# Shaping a minibinder for cobyrinic acid a,c-diamide synthase

One residue from the end of the target chain sat a phenylalanine, its ring enclosed by side chains from two of the binder's helices. The target was cobyrinic acid a,c-diamide synthase from Bacillota, or possibly one domain of it, and the binder was a 63-residue miniprotein.

Target sequence: MLDQANQLREKMRAKKLEKAEAKSNKKTRVLAVTSGKGGVGKTNFALNFGLSLVEQNKKVLIFDVDLGFANIDVLLGRMPRETIASMIEKDLSAHDIIEEGPNGLLFISGGNGFNDMFRMDDFKLQKFFQELSTLQGKVDYIILDTGAGLSYENLRYILAADDVILVTTPEPTSVTDAYSIVKMVHGKDPNVHMKLVVNQCTSIKEGQRTAENFKQAAHQFLEKEIGILGSIPSDSHIPEAVKKQQALMLAYPNSESAIAIRKMTNEFLELRMPYKLGLKGFIMKILFK

Starting binder: MTQKEKTEKAVKELRKELRAAAKAKDPLKEHRKVFKEFIEEYKDDDDILEAGLDEYFKALNEL

A model of the two together, with the target as the first chain:
């Protein structure tokens, strides 16, 4: 009697989980990657996390909206043939500006074009997002590589995303600036899911202490639960890959930092994520909030 | 009503309102206003929101 009741409850739980996962898998999940300040390795993380997801047979599009110096194009040693600015001027589709990177990773170079789009003709803005909406279900993840710090534009992308990955380092000013992002985002929408990555760690213990102190501060002072995605060790292969203009995951796949990113990716994929409307939800939040 | 029927009814009403908005002095502005109200009305129903967005863009093509 009790064993049969437990078996039934386990079956019902498993069935609910399968249904939720199937519904989630029909959507494109939008991940905003952000940081409190420049120099934390945010764009390099976004690129290599995206490539690590591709290794796990996920279809990934990186939307590079960062105006910083370490753009995806530079890290890959490539120039896109079309940008958002040229798309708008030439009346191209959103699909015409998608570039293919290593191992089937996709990317769009937004740069100044993406931010300038919000200052342009509202009709063209609507048409761009109409085109983008057709990607729903065709890719598994869109990674928004946002600018560093608190700007009006960055806050809009962060608030509209399904998940936010916040990249910091153990350096105290980086931690302080990252916390300012959490406080601002939480003040605007307490339901935004945030996960922390601690980059450039000199030891495993330093990364763990930084993450726990950050999580405890957010819980104590904001009543906000911050997820911990993981830590990435300081690794000379990272600047060497940047100099080669070849992604870390390709140039040094067995490096400590590549192994850490791959572990982090596996743990990310094992998480039970709540259902989200995905890319179309992002579009609605951007266009109408 | 089933979820499918609720969605079809909501989209049919939205289509009607968007067609009326197309006749306004500033159709794009009125389109956005109509859809902002639709989002608020159905904020807890993702199926209706998704279908509504598709209808909104379809109506936008007709402007």
């Amino acid at each position: 009697m009790l064993d049969q009741a437990n078996q039934l409850r386990e079956k019902m739980r498993a069935k609910k989980l399968e249904k939720a996962e199937a519904k989630s898998n029909k959507k494109t999940r939008v991940l905003a990657v952000t940081s409190g300040k420049g120099g934390v390795g945010k764009t390099n993380f976004a690129l290599n996390f995206g490539l690590s997801l591709v290794e796990q047979n996920k279809k990934v599009l990186i939307f590079d909206v960062d105006l910083g110096f370490a753009n995806i194009d530079v890290l890959l040693g490539r120039m896109p043939r079309e940008t958002i600015a040229s798309m708008i001027e030439k009346d191209l589709s959103a699909h015409d500006i998608i570039e293919e990177g290593p191992n089937g990773l996709l990317f769009i170079s937004g740069g100044n074009g993406f931010n300038d789009m919000f200052r342009m003709d509202d009709f063209k803005l609507q048409k761009f997002f109409q085109e983008l909406s057709t990607l729903q279900g065709k890719v598994d993840y869109i990674i928004l590589d946002t600018g560093a710090g608190l700007s009006y534009e960055n806050l809009r992308y962060i608030l509209a995303a399904d998940d936010v990955i916040l990249v910091t380092t153990p350096e105290p000013t980086s931690v302080t600036d990252a916390y300012s992002i959490v406080k601002m985002v939480h003040g605007k929408d307490p339901n935004v899911h945030m996960k922390l990555v601690v980059n450039q760690c000199t030891s495993i213990k330093e990364g763990q202490r930084t993450a726990e102190n950050f999580k405890q501060a957010a819980h104590q002072f904001l009543e906000k639960e911050i997820g911990i995605l993981g830590s990435i060790p300081s690794d000379s292969h990272i600047p060497e890959a940047v100099k080669k203009q070849q992604a870390l995951m390709l140039a040094y796949p067995n490096s400590e930092s590549a192994i850490a990113i791959r572990k982090m990716t596996n743990e990310f994929l094992e998480l039970r994520m709540p259902y989200k409307l995905g890319l179309k939800g992002f579009i609605m939040k951007i266009l109408f909030k | 009503m089933t979820q499918k029927e609720k969605t079809e009814k909501a989209v049919k009403e939205l289509r009607k309102e968007l067609r009326a908005a197309a006749k306004a002095k500033d159709p794009l502005k009125e389109h956005r206003k109509v859809f902002k109200e639709f989002i608020e009305e159905y904020k807890d129903d993702d199926d209706i929101l998704e279908a509504g967005l598709d209808e909104y863009f379809k109506a936008l093509n007709e402007l």

Every structure and outcome here came from computational prediction, and none from a laboratory measurement.

The binder presented its second and third helices to the target. There, Ile283, Met284, Leu287 and that phenylalanine, Phe288, formed a nonpolar patch, with Lys27 and Lys280 toward one end and Asp122, Phe123, Gln126, Lys127 and Gln130 toward the other. Each mutant carried one substitution in the binder and was compared with the incumbent, the best design up to that point.

## 1. Asp54Leu

With Asp54Leu, predicted binding was sharply reduced. The aspartate, on helix 3, had formed a salt bridge with the target's Lys280, and the mutant could not be placed on the target with confidence. Leucine carries no charge, so losing that pairing was the likely cause.

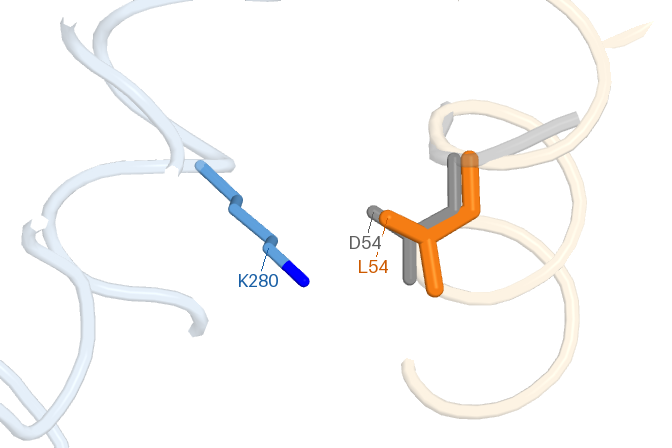
Asp54Leu beside the target's Lys280, with the old side chain in gray, the new one in orange and target residues in blue. Dashes in these pictures mark polar contacts in a single prediction; a bond that most other predictions lack is treated as absent in the text.

## 2. Asp46Tyr

Asp46Tyr left predicted binding essentially unchanged. This helix 3 aspartate had rested against the target's loop residues Tyr275 and Leu277. Tyrosine kept both and also reached Lys276, but extra contact with the loop apparently counted for little. The starting design remained the incumbent.

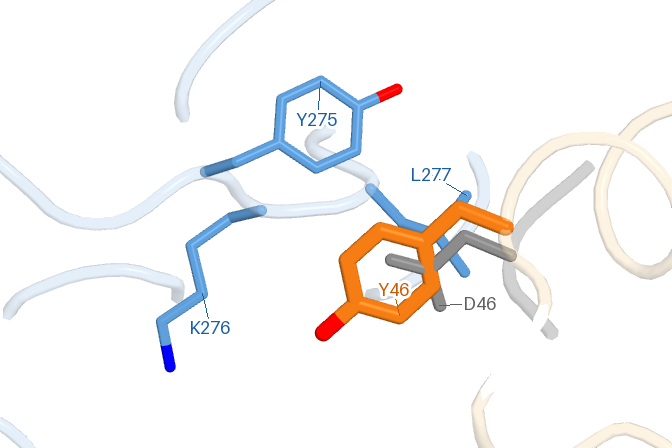
Asp46Tyr with the target's Tyr275, Lys276 and Leu277.

## 3. Phe35Tyr

Phe35Tyr scored far below the incumbent. On helix 2, both rings lay against the target's Met284 and Phe288, but in the mutant the binder's Ile39 lost touch with Met284. The added hydroxyl was probably hard to accommodate in such tight, nonpolar surroundings.

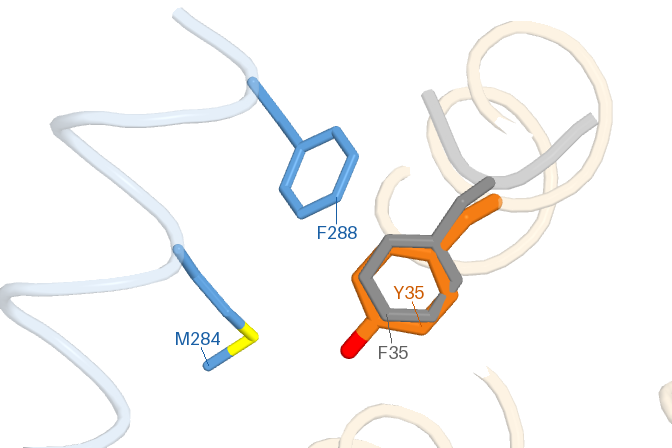
Phe35Tyr with the target's Met284 and Phe288.

## 4. Glu50Met

For Glu50Met, predicted affinity was lower. The helix 3 glutamate had made salt bridges to the target's Lys27 and Lys280. Methionine still touched Lys280 and picked up Asn25, Gln136 and Leu277, yet that broader packing seemed a poor exchange for a negative charge between lysines.

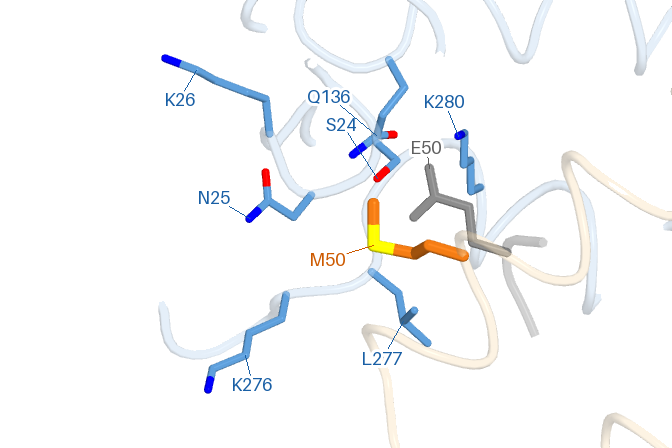
Glu50Met among target residues including Asn25, Gln136, Leu277 and Lys280.

## 5. Arg32Lys

Arg32Lys was expected to enhance affinity, and this mutant became the incumbent. Arginine, on helix 2, had packed against the target's Asp122 and Phe288, formed a salt bridge with Asp122 and hydrogen-bonded to the backbone of Leu287. Lysine kept everything except that hydrogen bond, which thus appeared dispensable. The contacts alone did not explain the gain.

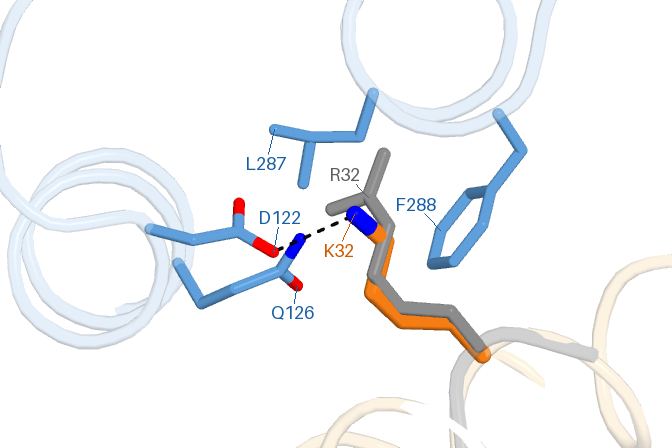
Arg32Lys with the target's Asp122, Gln126, Leu287 and Phe288.

## 6. Leu49Trp

Leu49Trp underperformed badly in silico. The helix 3 leucine had nestled against the target's Leu277 and Met284, whereas tryptophan met Lys280 and Gly281 instead.

Its neighbors shifted too. The binder's Asp46 gained a salt bridge to Lys27 and a hydrogen bond to Tyr275 but left Leu277. Phe35 lost Met284, and Glu50 lost its salt bridge to Lys280. The indole looked too bulky for the space leucine had filled.

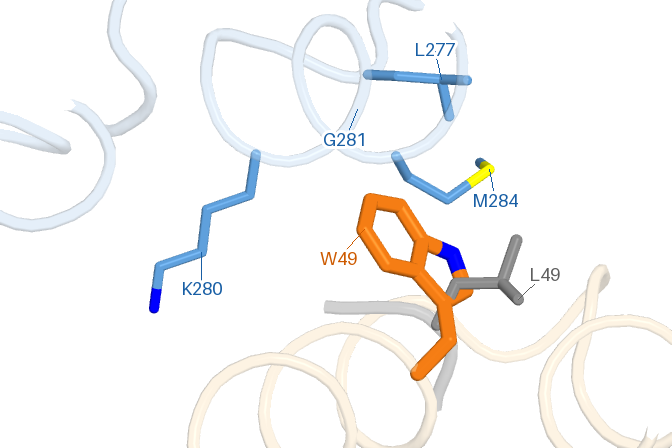
Leu49Trp with the target's Leu277, Lys280, Gly281 and Met284.

## 7. Phe57Tyr

Predicted affinity was much lower with Phe57Tyr. This helix 3 phenylalanine had contacted the target's Phe129, Gln130, Ile283 and Leu287, and shared a backbone hydrogen bond with Gln130. Tyrosine retained only the packing against Gln130, and the binder's Lys36 came away from Phe288. Burying a hydroxyl without a partner is costly, which may have kept the ring out of this largely hydrophobic pocket.

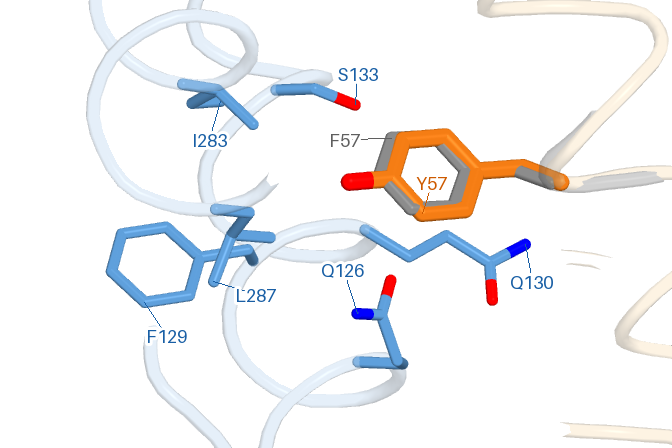
Phe57Tyr among target residues including Phe129, Gln130, Ile283 and Leu287.

## 8. Leu60Trp

Leu60Trp scored about level with the incumbent and was not retained. Near the end of helix 3, tryptophan lay against the target's Phe123 and Gln126, as leucine had. The binder's Asn61 lost its hydrogen bond to Lys127 at no evident net cost. There seemed to be room here for a large ring, but no reward for it.

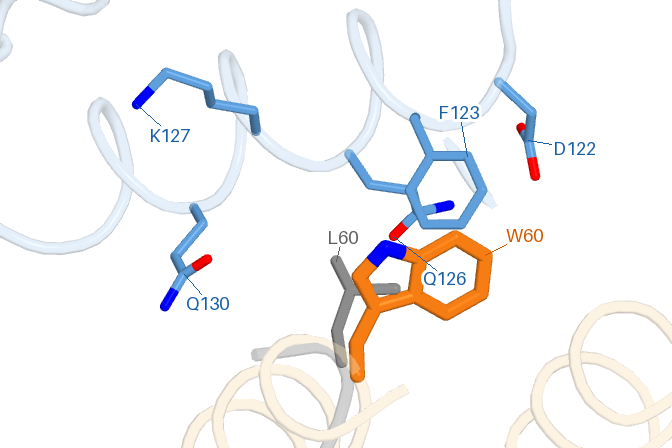
Leu60Trp near the target's Phe123, Gln126 and Lys127.

## 9. Phe35Trp

Phe35Trp was expected to reduce affinity severely. Where phenylalanine had sat against the target's Met284 and Phe288, tryptophan yielded no reliable bound arrangement. Taken with the tyrosine mutant, this suggested a space that accepted neither a larger ring nor an added polar group.

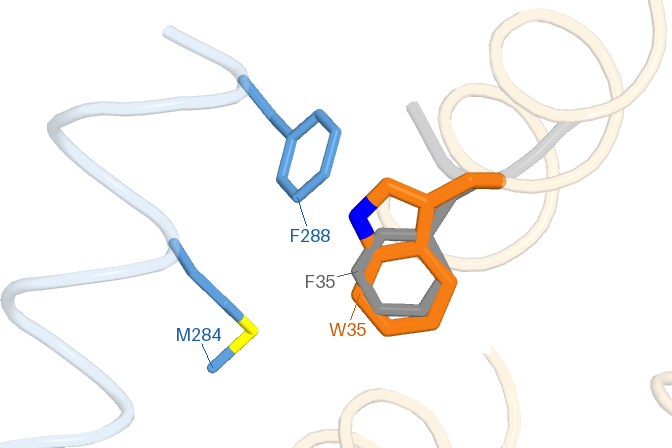
Phe35Trp with the target's Met284 and Phe288.

## 10. Leu60His

With Leu60His, predicted binding was effectively unchanged, and leucine stayed. Histidine preserved the contacts with the target's Phe123 and Gln126, while the hydrogen bond from the binder's Asn61 to Lys127 again disappeared. Tolerance of both tryptophan and a small polar ring pointed to a forgiving position at the rim of the interface.

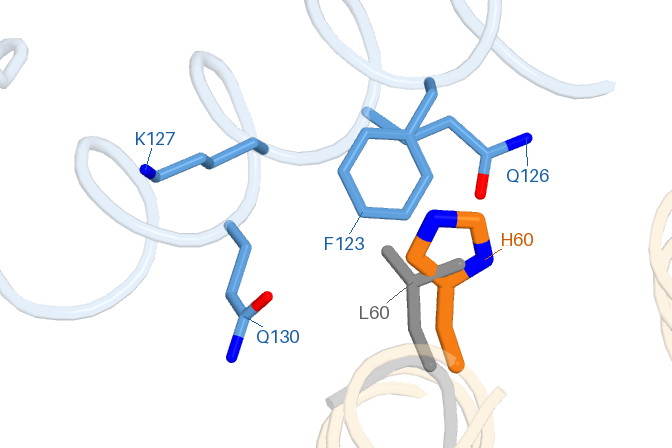
Leu60His with the target's Phe123, Gln126, Lys127 and Gln130.

## 11. Tyr56Trp

Tyr56Trp fell far below the incumbent in silico. The helix 3 tyrosine had lain against the target's Gln126 and Phe288 and hydrogen-bonded to Gln126. Tryptophan kept the packing but not the bond.

Although the binder's Lys32 gained a hydrogen bond to the Leu287 backbone, Leu28 lost Asp122, Leu60 lost Phe123 and Asn61 lost its bond to Lys127. The missing hydroxyl and the wider ring may both have loosened this end of the interface.

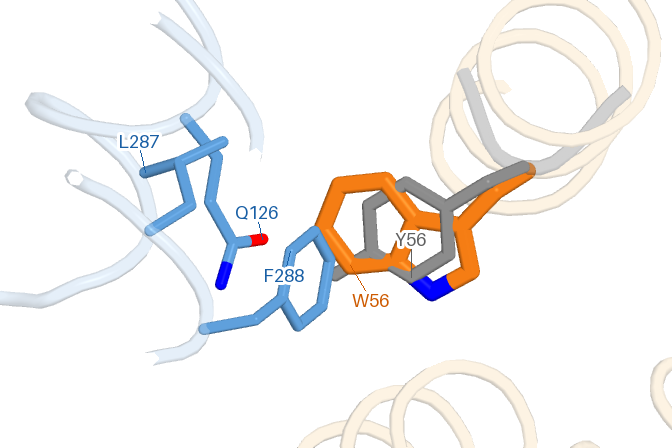
Tyr56Trp with the target's Gln126, Leu287 and Phe288.

## 12. Ile39Asn

Ile39Asn lowered predicted affinity. From helix 2, isoleucine had pressed against the target's Met284 and Phe288, which asparagine only grazed. A small polar amide was presumably poor cover for that greasy surface.

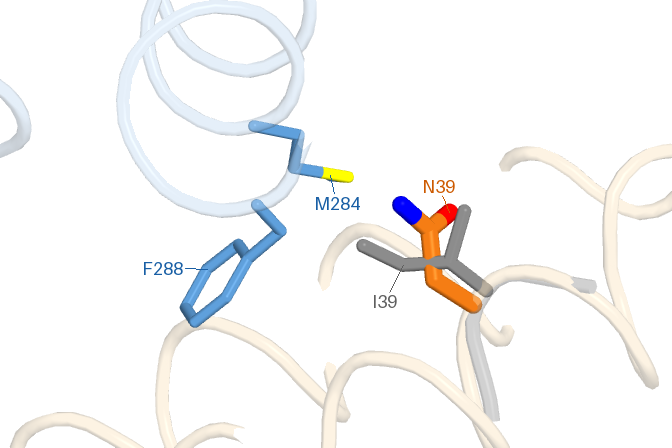
Ile39Asn with the target's Met284 and Phe288.

## 13. His31Gln

Predicted binding was improved by His31Gln, which joined Arg32Lys in the new incumbent. Neither histidine nor glutamine at this helix 2 position made consistent contact with the target, so the interface offered no explanation. An effect on the binder's own fold was possible, since glutamine generally suits helices better than histidine does.

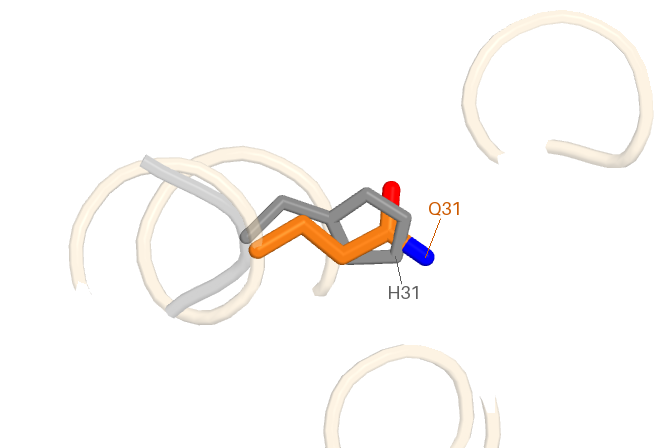
His31Gln, with no target residue close enough to be drawn.

## 14. Leu49Tyr

Leu49Tyr scored far below the incumbent. Tyrosine reached the target's Leu277 and Met284, just as leucine had, but the binder's Asp46 lost contact with Tyr275. That small change hardly accounted for so large a drop, though the result echoed tryptophan in suggesting that a ring fitted poorly here.

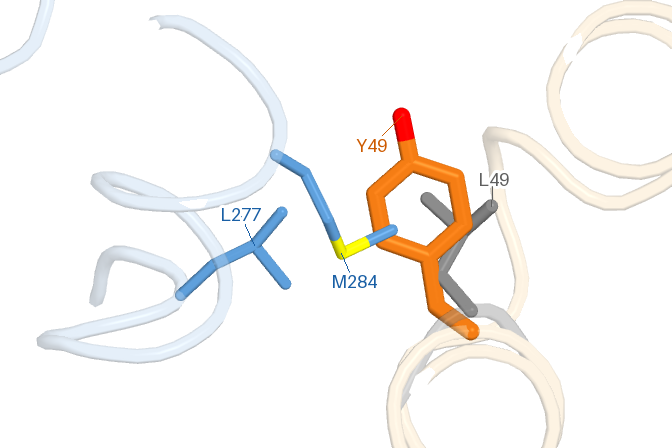
Leu49Tyr with the target's Leu277 and Met284.

## 15. Leu53Met

Leu53Met greatly reduced predicted binding. In the middle of helix 3, leucine had packed against the target's Lys280 and Met284, and methionine added Ile283. Around it, however, the binder's Phe35 lost Met284, Tyr56 lost its packing against Gln126 and Phe57 lost Phe129. The longer, unbranched side chain seemed to win its new contact by unseating the surrounding aromatics.

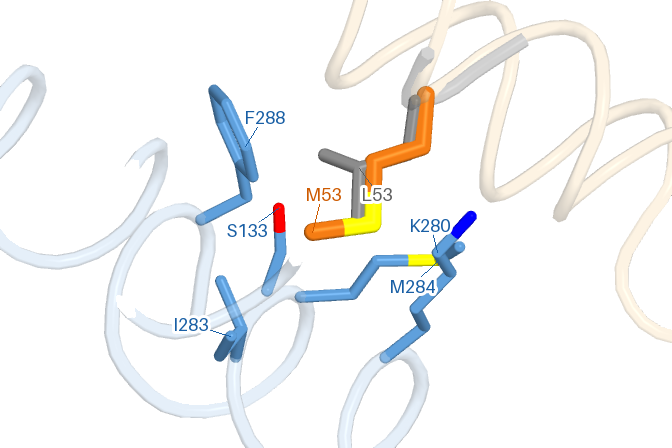
Leu53Met among target residues including Lys280, Ile283 and Met284.

## 16. Glu50Trp

For Glu50Trp, predicted affinity was far lower. The glutamate that had bridged the target's Lys27 and Lys280 was gone, and no trustworthy complex emerged. Methionine had also removed the charge, with a milder penalty, so the rigid bulk of tryptophan probably added to the damage.

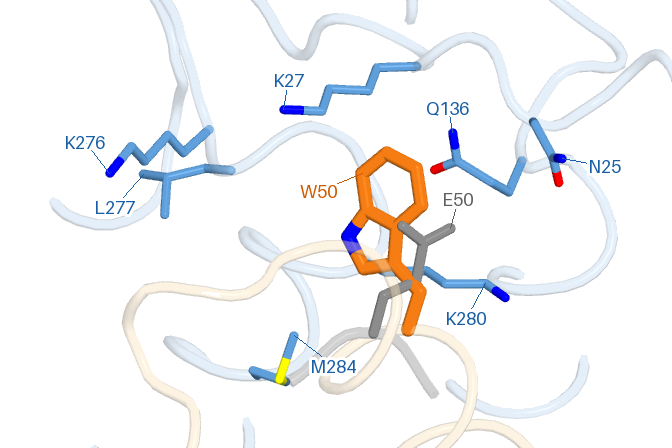
Glu50Trp among target residues including Lys27, Leu277 and Lys280.

## 17. Leu49Phe

Leu49Phe underperformed the incumbent in silico by a wide margin. Phenylalanine kept leucine's contacts with the target's Leu277 and Met284, but the binder's Phe35 was separated from Met284. Because this ring had no polar group, size and shape offered the simplest explanation for all three aromatic results at this position.

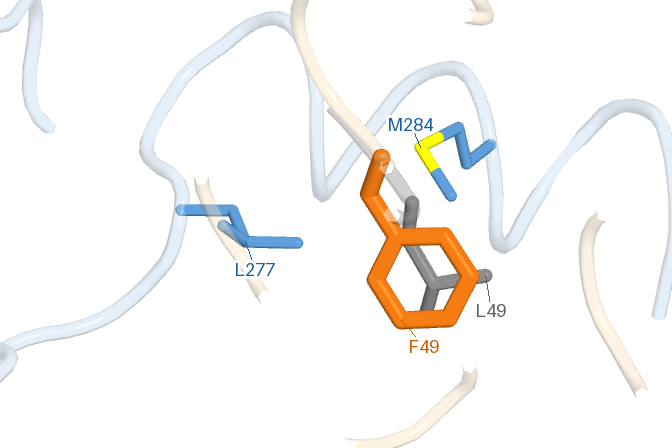
Leu49Phe with the target's Leu277 and Met284.

## What the target asked of a binder

The best design overall carried Arg32Lys and His31Gln. It scored far above the starting binder, and its interface was predicted with confidence.

Final binder: MTQKEKTEKAVKELRKELRAAAKAKDPLKEQKKVFKEFIEEYKDDDDILEAGLDEYFKALNEL

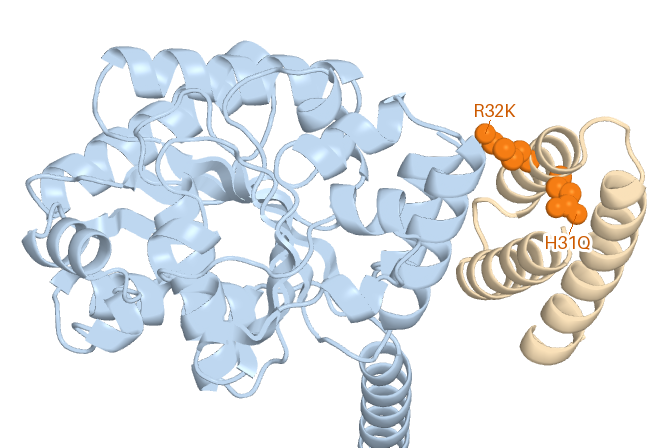
The final complex, with the target in pale blue, the binder in pale orange and the side chains that differ from the start as orange spheres.

The predictions favored a closely fitted nonpolar center. The binder's Phe35 and Ile39 covered the target's Met284 and Phe288, Leu49 and Leu53 met Met284 from the other helix, and Phe57 occupied the pocket lined by Phe129, Ile283 and Leu287. Tyr56 combined a ring against Phe288 with a hydrogen bond to Gln126.

Around that center, they favored complementary charge: acidic residues at binder positions 50 and 54 for the target's Lys280, with position 50 also serving Lys27, and lysine over arginine at position 32 opposite Asp122. Glutamine was preferred to histidine at position 31, without a steady target contact. Binder positions 46 and 60 tolerated the replacements tried but gained nothing from them.

The changes to avoid, by these predictions, were hydroxyls on the binder's Phe35 or Phe57, tryptophan at 35 or 56, aromatic rings at 49, methionine at 53, a small polar residue at 39, and nonpolar replacements for the acids at 50 and 54. Touching more of the target was no advantage when it cost a salt bridge or disturbed the neighboring side chains.